Engineer: The binder covers a patch of helices and loops on a bacterial PIN domain-containing protein, where charged side chains surround a few hydrophobic ones.

The target is: MSKFVVDASAFLAYLRDEQGADIVENALINGCYISIINWVEVLSKIVDLGENPEEIIQKLKNEGILGNILIIIDCNEEDAITIALLRALTKSVGLSLGDRACLALGKRLNIPVLTADKIWSSLSVGVAITVIR

The starting antibody Fv is: VH: EVQLVQSGAEVKKPGSSVKVSCKASGGHRRNYAISWVRQAPGQGLEWMGAIDFYTKLANYAQKFQGRVTITADESTSTAYMELSSLRSEDTAVYYCARSGLLGEGPGYWGQGTLVTVSS VL: NFMLTQPHSVSESPGKTVTISCTRSSGEISIKSVQWYQQRPGSAPTTVIYESFRRPSGVPDRFSGSIDSSSNSASLTISGLKTEDEADYYCQSSTSSDKAPIFGGGTKLTVL

A model of the two together, with the target as the first chain:
């Protein structure tokens, strides 16, 4: 019923088995989207930890997660405009390009965003935000 | 929140086998691994092997290859470690520990199971 | 294969800061994450640091992890030392290919 756009922090919490991972798992079961920009952040963290991103991708596909209950969405020109406009609204808290890409996708799809970053709970940016911890 | 509860202490004779269980409570996640680590009296921690709960694939430390079998029952959230051909030097506390798919995660440890092998 | 070498024991007074080292014998310490476990007498280990720098929920921020590539070592630092911090501490890292963890020999921390 409730679909979410997840940011990198939420999906990494799931992969790391951190507090809040069960909330992310419940969201995934109902279907989630992730911006390609946030997916790059997830893969980059995998590389930073010395893991092979292709092996993790294959494992997630075999488990029916990637490409099934987690769908990667390309960033388009409409998103680029939204991301740019969000810079002014989020400048005081210093959201990254990737953070704004996540919010832009949530706005475009008109569905809430799921994040592990508590600072997002103070934002009023035209999309509902849920924090996992 | 997540707790790992292990089966009780055991006393075994040399040459026999032991099977220790580890039940995860407080969660229904499939996408984690259970490692088995032992600690002989007065000694450090020694990894024995691990199992991926979703794939049921296990891997073992070379020292234990052929003597240890690790299995999982996803429906009960329980992992098992069986060590065969027991010797007195296998006397140790056996721990299970839980980790996520990525890296070693925060780690949750079971309370430990003392296995005593006496001749 | 590689070894992780820790000092056998360290001691320090309450309120002070202690650092426990963990030196990797071969391969770069920074390639794989380093975990730190606390084990009080008669108890199971608990994780105090994972991914080299991160604290699990409930672990005080006076616990921190660091990496020093020049000495090929990891360190656990405990500031504001308390008597309940008295325990054995183990570092752990993994081989690059198969995630087989290697533990350090452990360090007995005494709080005097």
């Amino acid at each position: 019923m409730s679909k979410f756009v997840v940011d990198a922090s939420a999906f990494l919490a799931y992969l790391r088995d951190e507090q809040g991972a069960d909330i992310v798992e419940n969201a995934l079961i109902n279907g989630c989207y992730i911006s390609i920009i946030n997916w790059v952040e997830v893969l980059s963290k995998i590389v930073d930890l010395g893991e092979n991103p292709e092996e993790i991708i294959q494992k997630l596909k075999n488990e029916g997660i990637l490409g099934n209950i987690l769908i990667i969405i390309d960033c388009n020109e409409e998103d680029a405009i939204t991301i740019a406009l969000l810079r002014a609204l989020t400048k005081s808290v210093g959201l990254s390009l990737g953070d704004r890409a996540c919010l832009a996708l949530g706005k475009r799809l008109n569905i809430p965003v799921l994040t592990a970053d508590k600072i997002w709970s103070s934002l009023s940016v035209g999309v509902a935000i849920t924090v996992i911890r | 929140e997540v707790q790992l509860v292990q089966s009780g202490a055991e006393v075994k004779k040399p040459g026999s086998s032991v099977k220790v269980s580890c039940k995860a409570s407080g969660g229904h996640r499939r996408n984690y691994a259970i490692s088995w680590v032992r600690q002989a009296p007065g000694q450090g921690l020694e990894w024995m092997g691990a199992i991926d709960f979703y794939t049921k694939l296990a891997n073992y430390a070379q020292k234990f290859q052929g003597r240890v079998t690790i299995t999982a029952d996803e429906s009960t959230s329980t992992a098992y470690m069986e060590l065969s051909s027991l010797r007195s030097e296998d006397t140790a506390v056996y721990y299970c520990a839980r980790s996520g798919l990525l890296g070693e995660g925060p780690g949750y440890w079971g309370q430990g199971t003392l296995v005593t092998v006496s001749s | 294969n590689f070894m992780l070498t820790q000092p056998h024991s360290v001691s320090e007074s309450p309120g002070k800061t202690v650092t426990i080292s963990c030196t990797r014998s071969s391969g770069e310490i920074s390639i794989k994450s380093v975990q730190w476990y606390q084990q009080r007498p008669g108890s199971a280990p608990t994780t105090v640091i994972y991914e080299s720098f991160r604290r699990p929920s409930g672990v005080p921020d006076r616990f921190s992890g660091s990496i020093d590539s020049s000495s090929n070592s990891a360190s656990l630092t405990i500031s504001g030392l308390k008597t309940e911090d008295e325990a054995d501490y183990y570092c752990q890292s993994s081989t690059s290919s198969d995630k087989a963890p290697i533990f350090g020999g452990g360090t007995k921390l005494t709080v005097l």

Analyst: Structures and outcomes here are all predictions from modeled interfaces, not measurements. Numbering is sequential along each chain. Binder residues are marked heavy or light, and all others are the target's. Each trial modifies the template, the best design so far.

Engineer: What happens with heavy G100→Q, heavy L102→E and light E51→D?

Analyst: Heavy G100 grazes L15, R16 and D17. Heavy L102 makes a backbone hydrogen bond to L15 and nestles against L15, I46 and L49. Light E51 salt-bridges R16 and K45. Predicted affinity is far lower, with no reliable pose. Burying a charge among hydrophobic residues is a plausible cause, though not isolated.

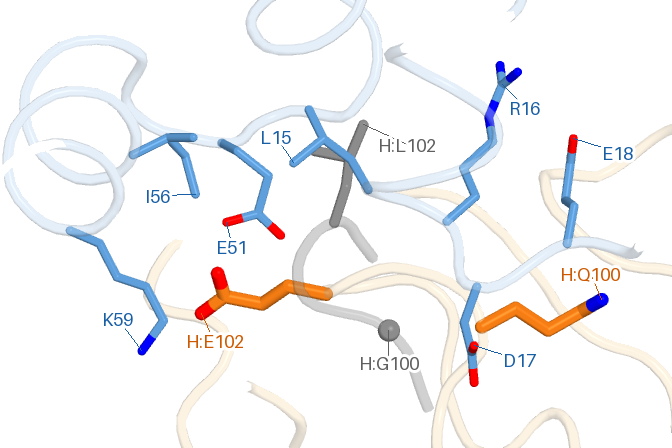
Heavy L102→E and G100→Q overlaid on the template's pose near target L15 and R16, with old side chains gray, new ones orange and target residues blue. These views use one predicted model apiece and draw its polar contacts as dashes; the text goes by what most predictions agree on, which may be fewer bonds.

Engineer: And heavy R29→L, Y54→S and G105→L?

Analyst: Heavy R29 salt-bridges D17 and E25, heavy Y54 hydrogen-bonds to the E63 backbone, and heavy G105 brushes R16. The variant underperforms badly in silico. Its placement is uncertain, but losing those polar contacts may contribute.

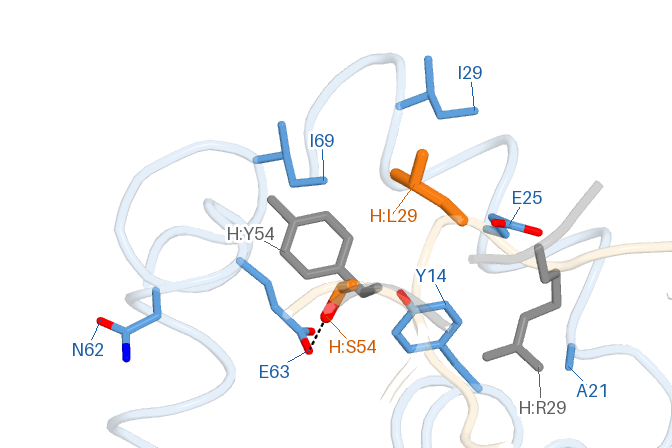
Heavy R29→L and Y54→S with target Y14, E25 and E63.

Engineer: What about heavy Y54→G with heavy G105→L?

Analyst: The tyrosine rests on E63, and the glycine lies by R16. This is computed to be strongly unfavorable, leaving no dependable pose. The damage occurs even with heavy R29 intact, perhaps through lost ring packing or a crowded loop.

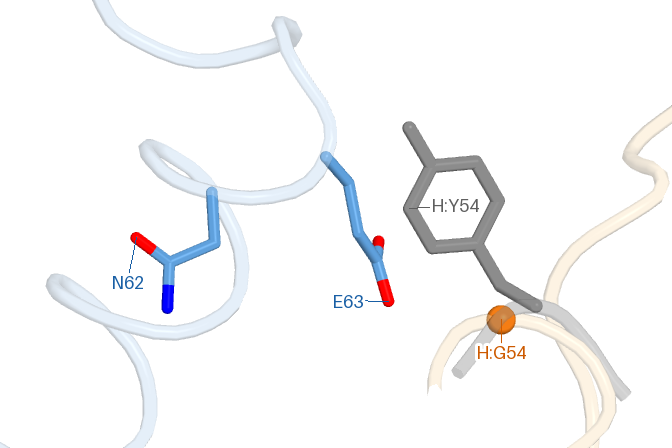
Heavy Y54→G overlaid on the template's pose beside target N62 and E63.

Engineer: How do heavy R29→F, S99→T and L102→W fare?

Analyst: Heavy R29 pairs with D17 and E25, heavy S99 skims D17, and heavy L102 occupies the hydrophobic patch. They are predicted to be very damaging, and no convincing complex emerges. Tryptophan may be too bulky, and phenylalanine cannot form salt bridges.

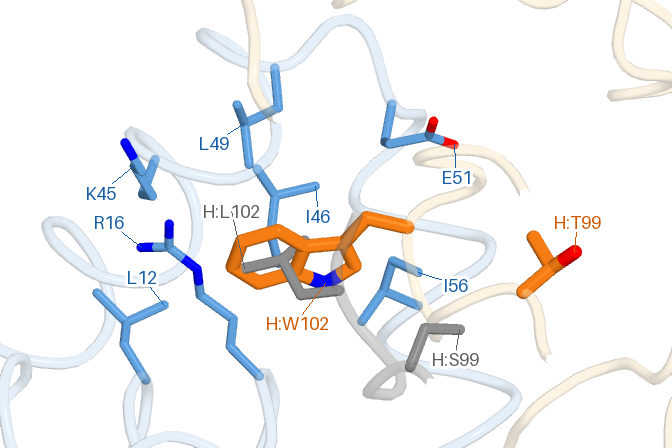
Heavy L102→W and S99→T with target R16, I46 and L49.

Engineer: And heavy H28→K, L101→I and G103→R?

Analyst: Heavy H28 just reaches E25, as heavy G103 does E51. Heavy L101 leans on L15 and K59, bonding backbone to backbone with L15. The variant outperforms the template in silico and replaces it. Heavy I101 keeps the L15 contacts, heavy K28 grazes E25, and heavy R103 has no lasting partner. Light K99 gains a salt bridge to E55, while heavy N31 loses its Y14 packing. Added positive charge may suit this acidic surface, but no substitution earns individual credit.

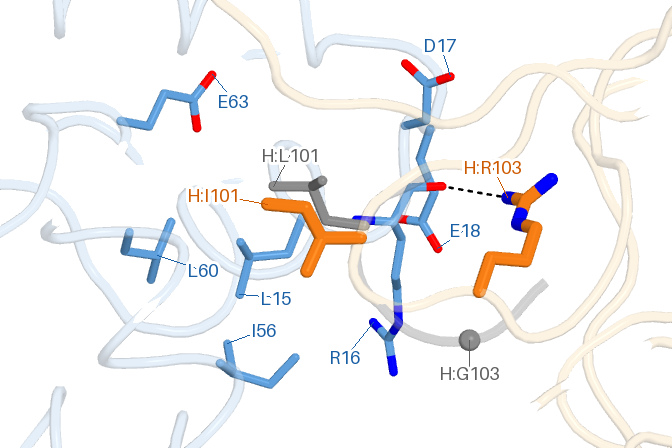
Heavy L101→I and G103→R with target L15, R16 and E18.

Engineer: What about heavy R30→K and I101→P?

Analyst: Heavy R30 lightly contacts E25, and heavy I101 holds its backbone bond to L15. Predicted affinity is much lower, and the pose is unresolved. Proline lacks an amide hydrogen and restricts the backbone, which could disrupt that pairing.

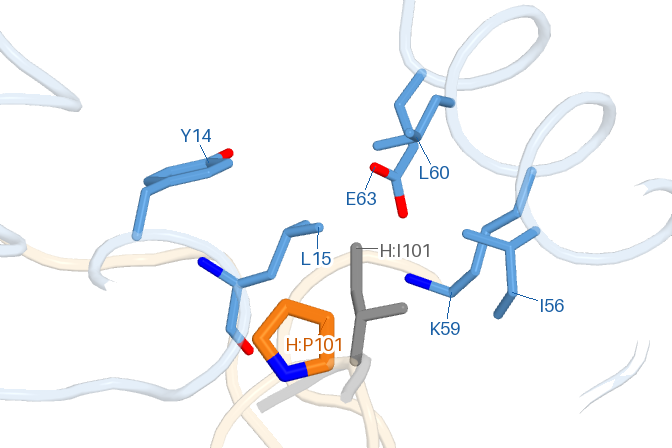
Heavy I101→P with target L15, I56 and K59.

Engineer: And heavy L102→E with light R54→E?

Analyst: Heavy L102 sits against L15 and R16. Light R54 salt-bridges E18, despite lying near R16 and R133. The pair is computed to be highly unfavorable, with no trustworthy geometry. One glutamate probably spoils hydrophobic packing, while the other may repel E18.

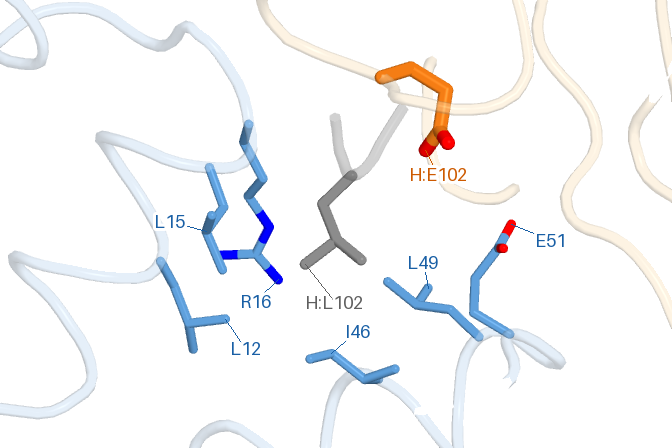
Heavy L102→E overlaid on the template's pose among target L15, I46 and L49.

Engineer: What comes of heavy G100→Y, R103→G and Y108→A?

Analyst: Heavy G100 brushes L15 and D17, heavy R103 has no consistent contact, and heavy Y108 grazes D17. The trial underperforms by a wide margin in silico and cannot be placed reliably. These faint contacts explain little, though tyrosine may not fit where glycine does.

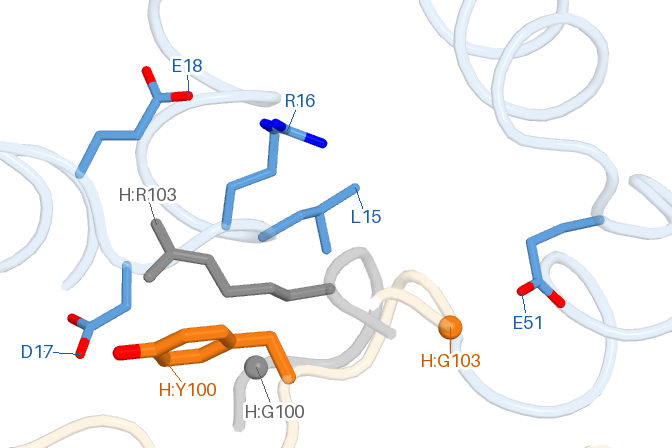
Heavy G100→Y and R103→G with target L15, R16 and D17.

Engineer: And heavy R29→F, R30→S and Y54→F?

Analyst: In this template both arginines only skim E25, heavy R29 also skims Y14, and heavy Y54 rests on E63. The combination is predicted to be severely damaging, without a settled pose. Removing two positive charges near acidic residues could matter, as could losing the hydroxyl.

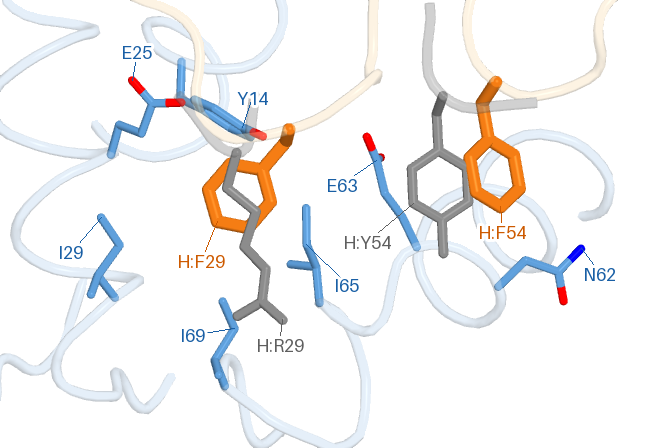
Heavy R29→F and Y54→F with target Y14, E25 and E63.

Engineer: How about heavy R103→D and Y108→H?

Analyst: The arginine has no regular partner, and the tyrosine just reaches D17. Predicted affinity falls steeply, and no credible interface appears. Direct contacts don't explain it, but reversing a charge near D17, E18 and E51 might.

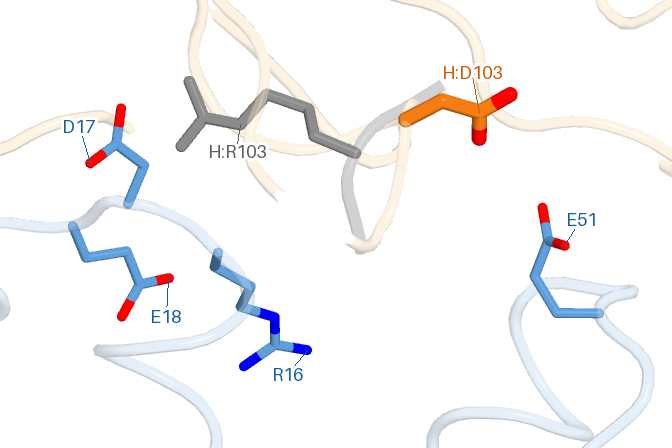
Heavy R103→D with target D17, E18 and E51.

Engineer: And heavy N31→D, heavy Y54→F and light Y50→F?

Analyst: Heavy N31 brushes Y14 and E63, heavy Y54 lies against E63, and light Y50, a framework residue, hydrogen-bonds to E18. This is computed to be very unfavorable, and the arrangement is uncertain. Phenylalanine cannot keep the E18 bond, and aspartate may repel E63.

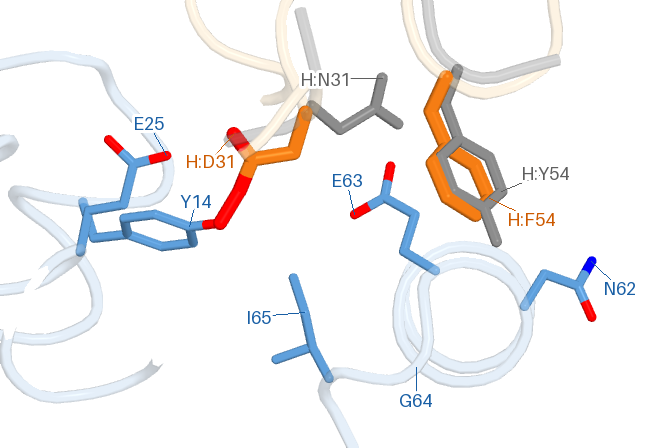
Heavy N31→D and Y54→F with target Y14, N62 and E63.

Engineer: What about heavy R30→N, I101→W and R103→E?

Analyst: Heavy R30 grazes E25, heavy I101 engages L15, and heavy R103 touches nothing consistently. In silico the variant greatly underperforms, with no clear binding mode. Bulk beside L15 and a more negative binder are both possible causes.

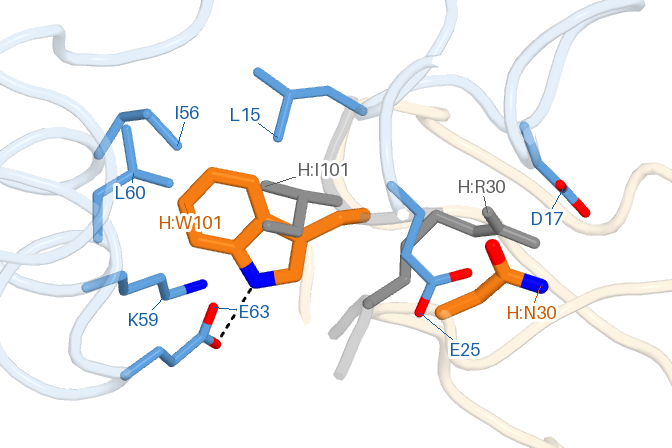
Heavy I101→W and R30→N with target L15, E25 and K59.

Engineer: And heavy R30→M, N31→Y and R98→E?

Analyst: Heavy R30 skims E25, heavy N31 skims Y14 and E63, and heavy R98 salt-bridges D17. Predicted affinity is far lower. The new contacts are unresolved, but turning the D17 pairing into repulsion is a likely contributor.

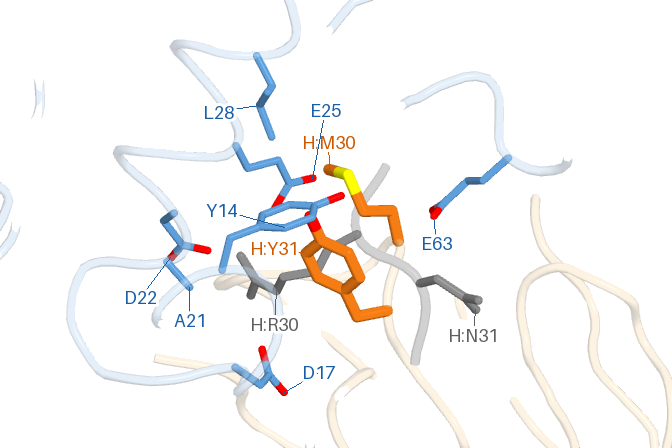
Heavy R30→M and N31→Y overlaid on the template's pose near target Y14, E25 and E63.

Engineer: How do light I31→D and S57→T fare?

Analyst: Light I31 brushes L49 and G50, and light S57 hydrogen-bonds to Q19. The pair is predicted to be advantageous and joins the template. Light T57 keeps the bond and adds packing against Q19, while light D31 stays peripheral. Threonine's extra methyl may help, although its effect is not isolated.

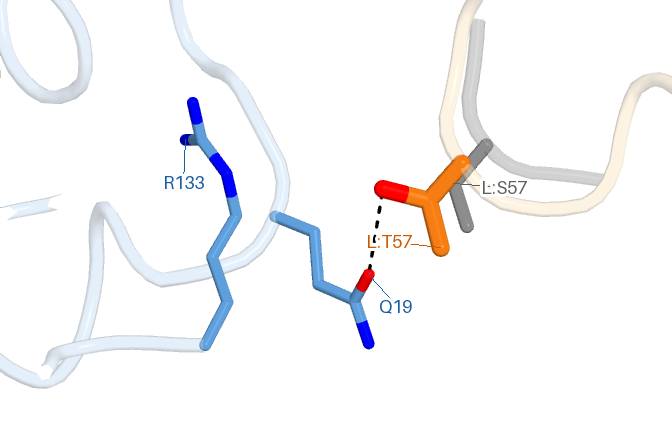
Light S57→T with target Q19 and R133.

Engineer: And heavy R30→N, heavy A33→Y and light F53→S?

Analyst: In the current template, heavy R30 lies against Y14 and A21 and salt-bridges D17, D22 and E25. The other two have no persistent contact. Predicted affinity is much higher, so this becomes the template.

Heavy N30 keeps only a backbone bond to E25, while heavy K28 now contacts Y14 and D17 and bonds to the Y14 backbone. Heavy Y33 grazes K59, and light S53 stays unengaged. Heavy R29 and N31 lose some packing, and heavy Y54 loses a bond to N62. The lysine may partly replace the arginine, but the contacts don't explain so large a gain.

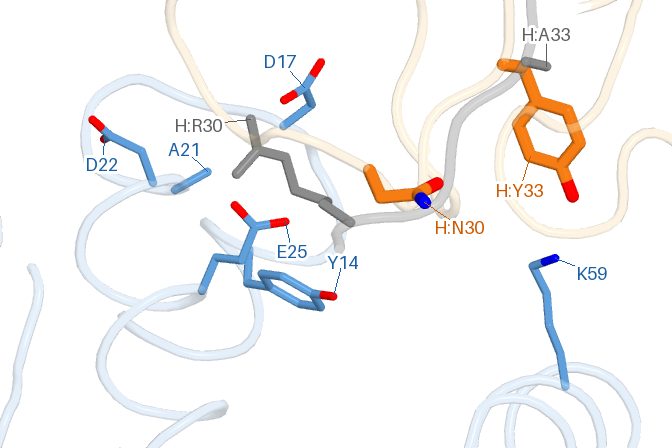
Heavy R30→N and A33→Y with target Y14, E25 and K59.

Engineer: Which design is best overall?

Analyst: This last template, which has a confidently modeled interface and far higher predicted affinity than the start. It carries heavy H28→K, R30→N, A33→Y, L101→I and G103→R, plus light I31→D, F53→S and S57→T.

Its sequence is: VH: EVQLVQSGAEVKKPGSSVKVSCKASGGKRNNYYISWVRQAPGQGLEWMGAIDFYTKLANYAQKFQGRVTITADESTSTAYMELSSLRSEDTAVYYCARSGILREGPGYWGQGTLVTVSS VL: NFMLTQPHSVSESPGKTVTISCTRSSGEISDKSVQWYQQRPGSAPTTVIYESSRRPTGVPDRFSGSIDSSSNSASLTISGLKTEDEADYYCQSSTSSDKAPIFGGGTKLTVL

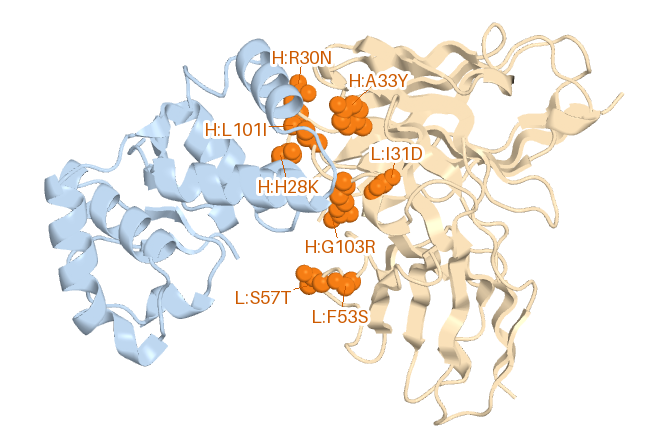
The final complex, with the target pale blue, the binder pale orange and side chains that differ from the start as orange spheres.

Engineer: So what does this target want from a binder?

Analyst: The predictions favor medium aliphatic side chains at heavy 101 and 102, with both backbones bonded to L15 and heavy L102 against I46 and L49. Around that center they favor complementary charges: heavy R98 with D17, heavy D52 with K59, light R54 with E18, light E51 with R16 and K45, light K32 with target E51, and light K99 with target E51 and E55. Heavy K28 and R103 offer positive groups to the target backbone, while heavy Y54, light Y50 and light T57 hydrogen-bond to E63, E18 and Q19 respectively.

Because the substitutions come in groups, individual cautions are inferences. The predictions argue against large aromatics at heavy 100 to 102, proline at heavy 101, acids at heavy 98, 102 or 103, and removing the hydroxyls of the interface tyrosines.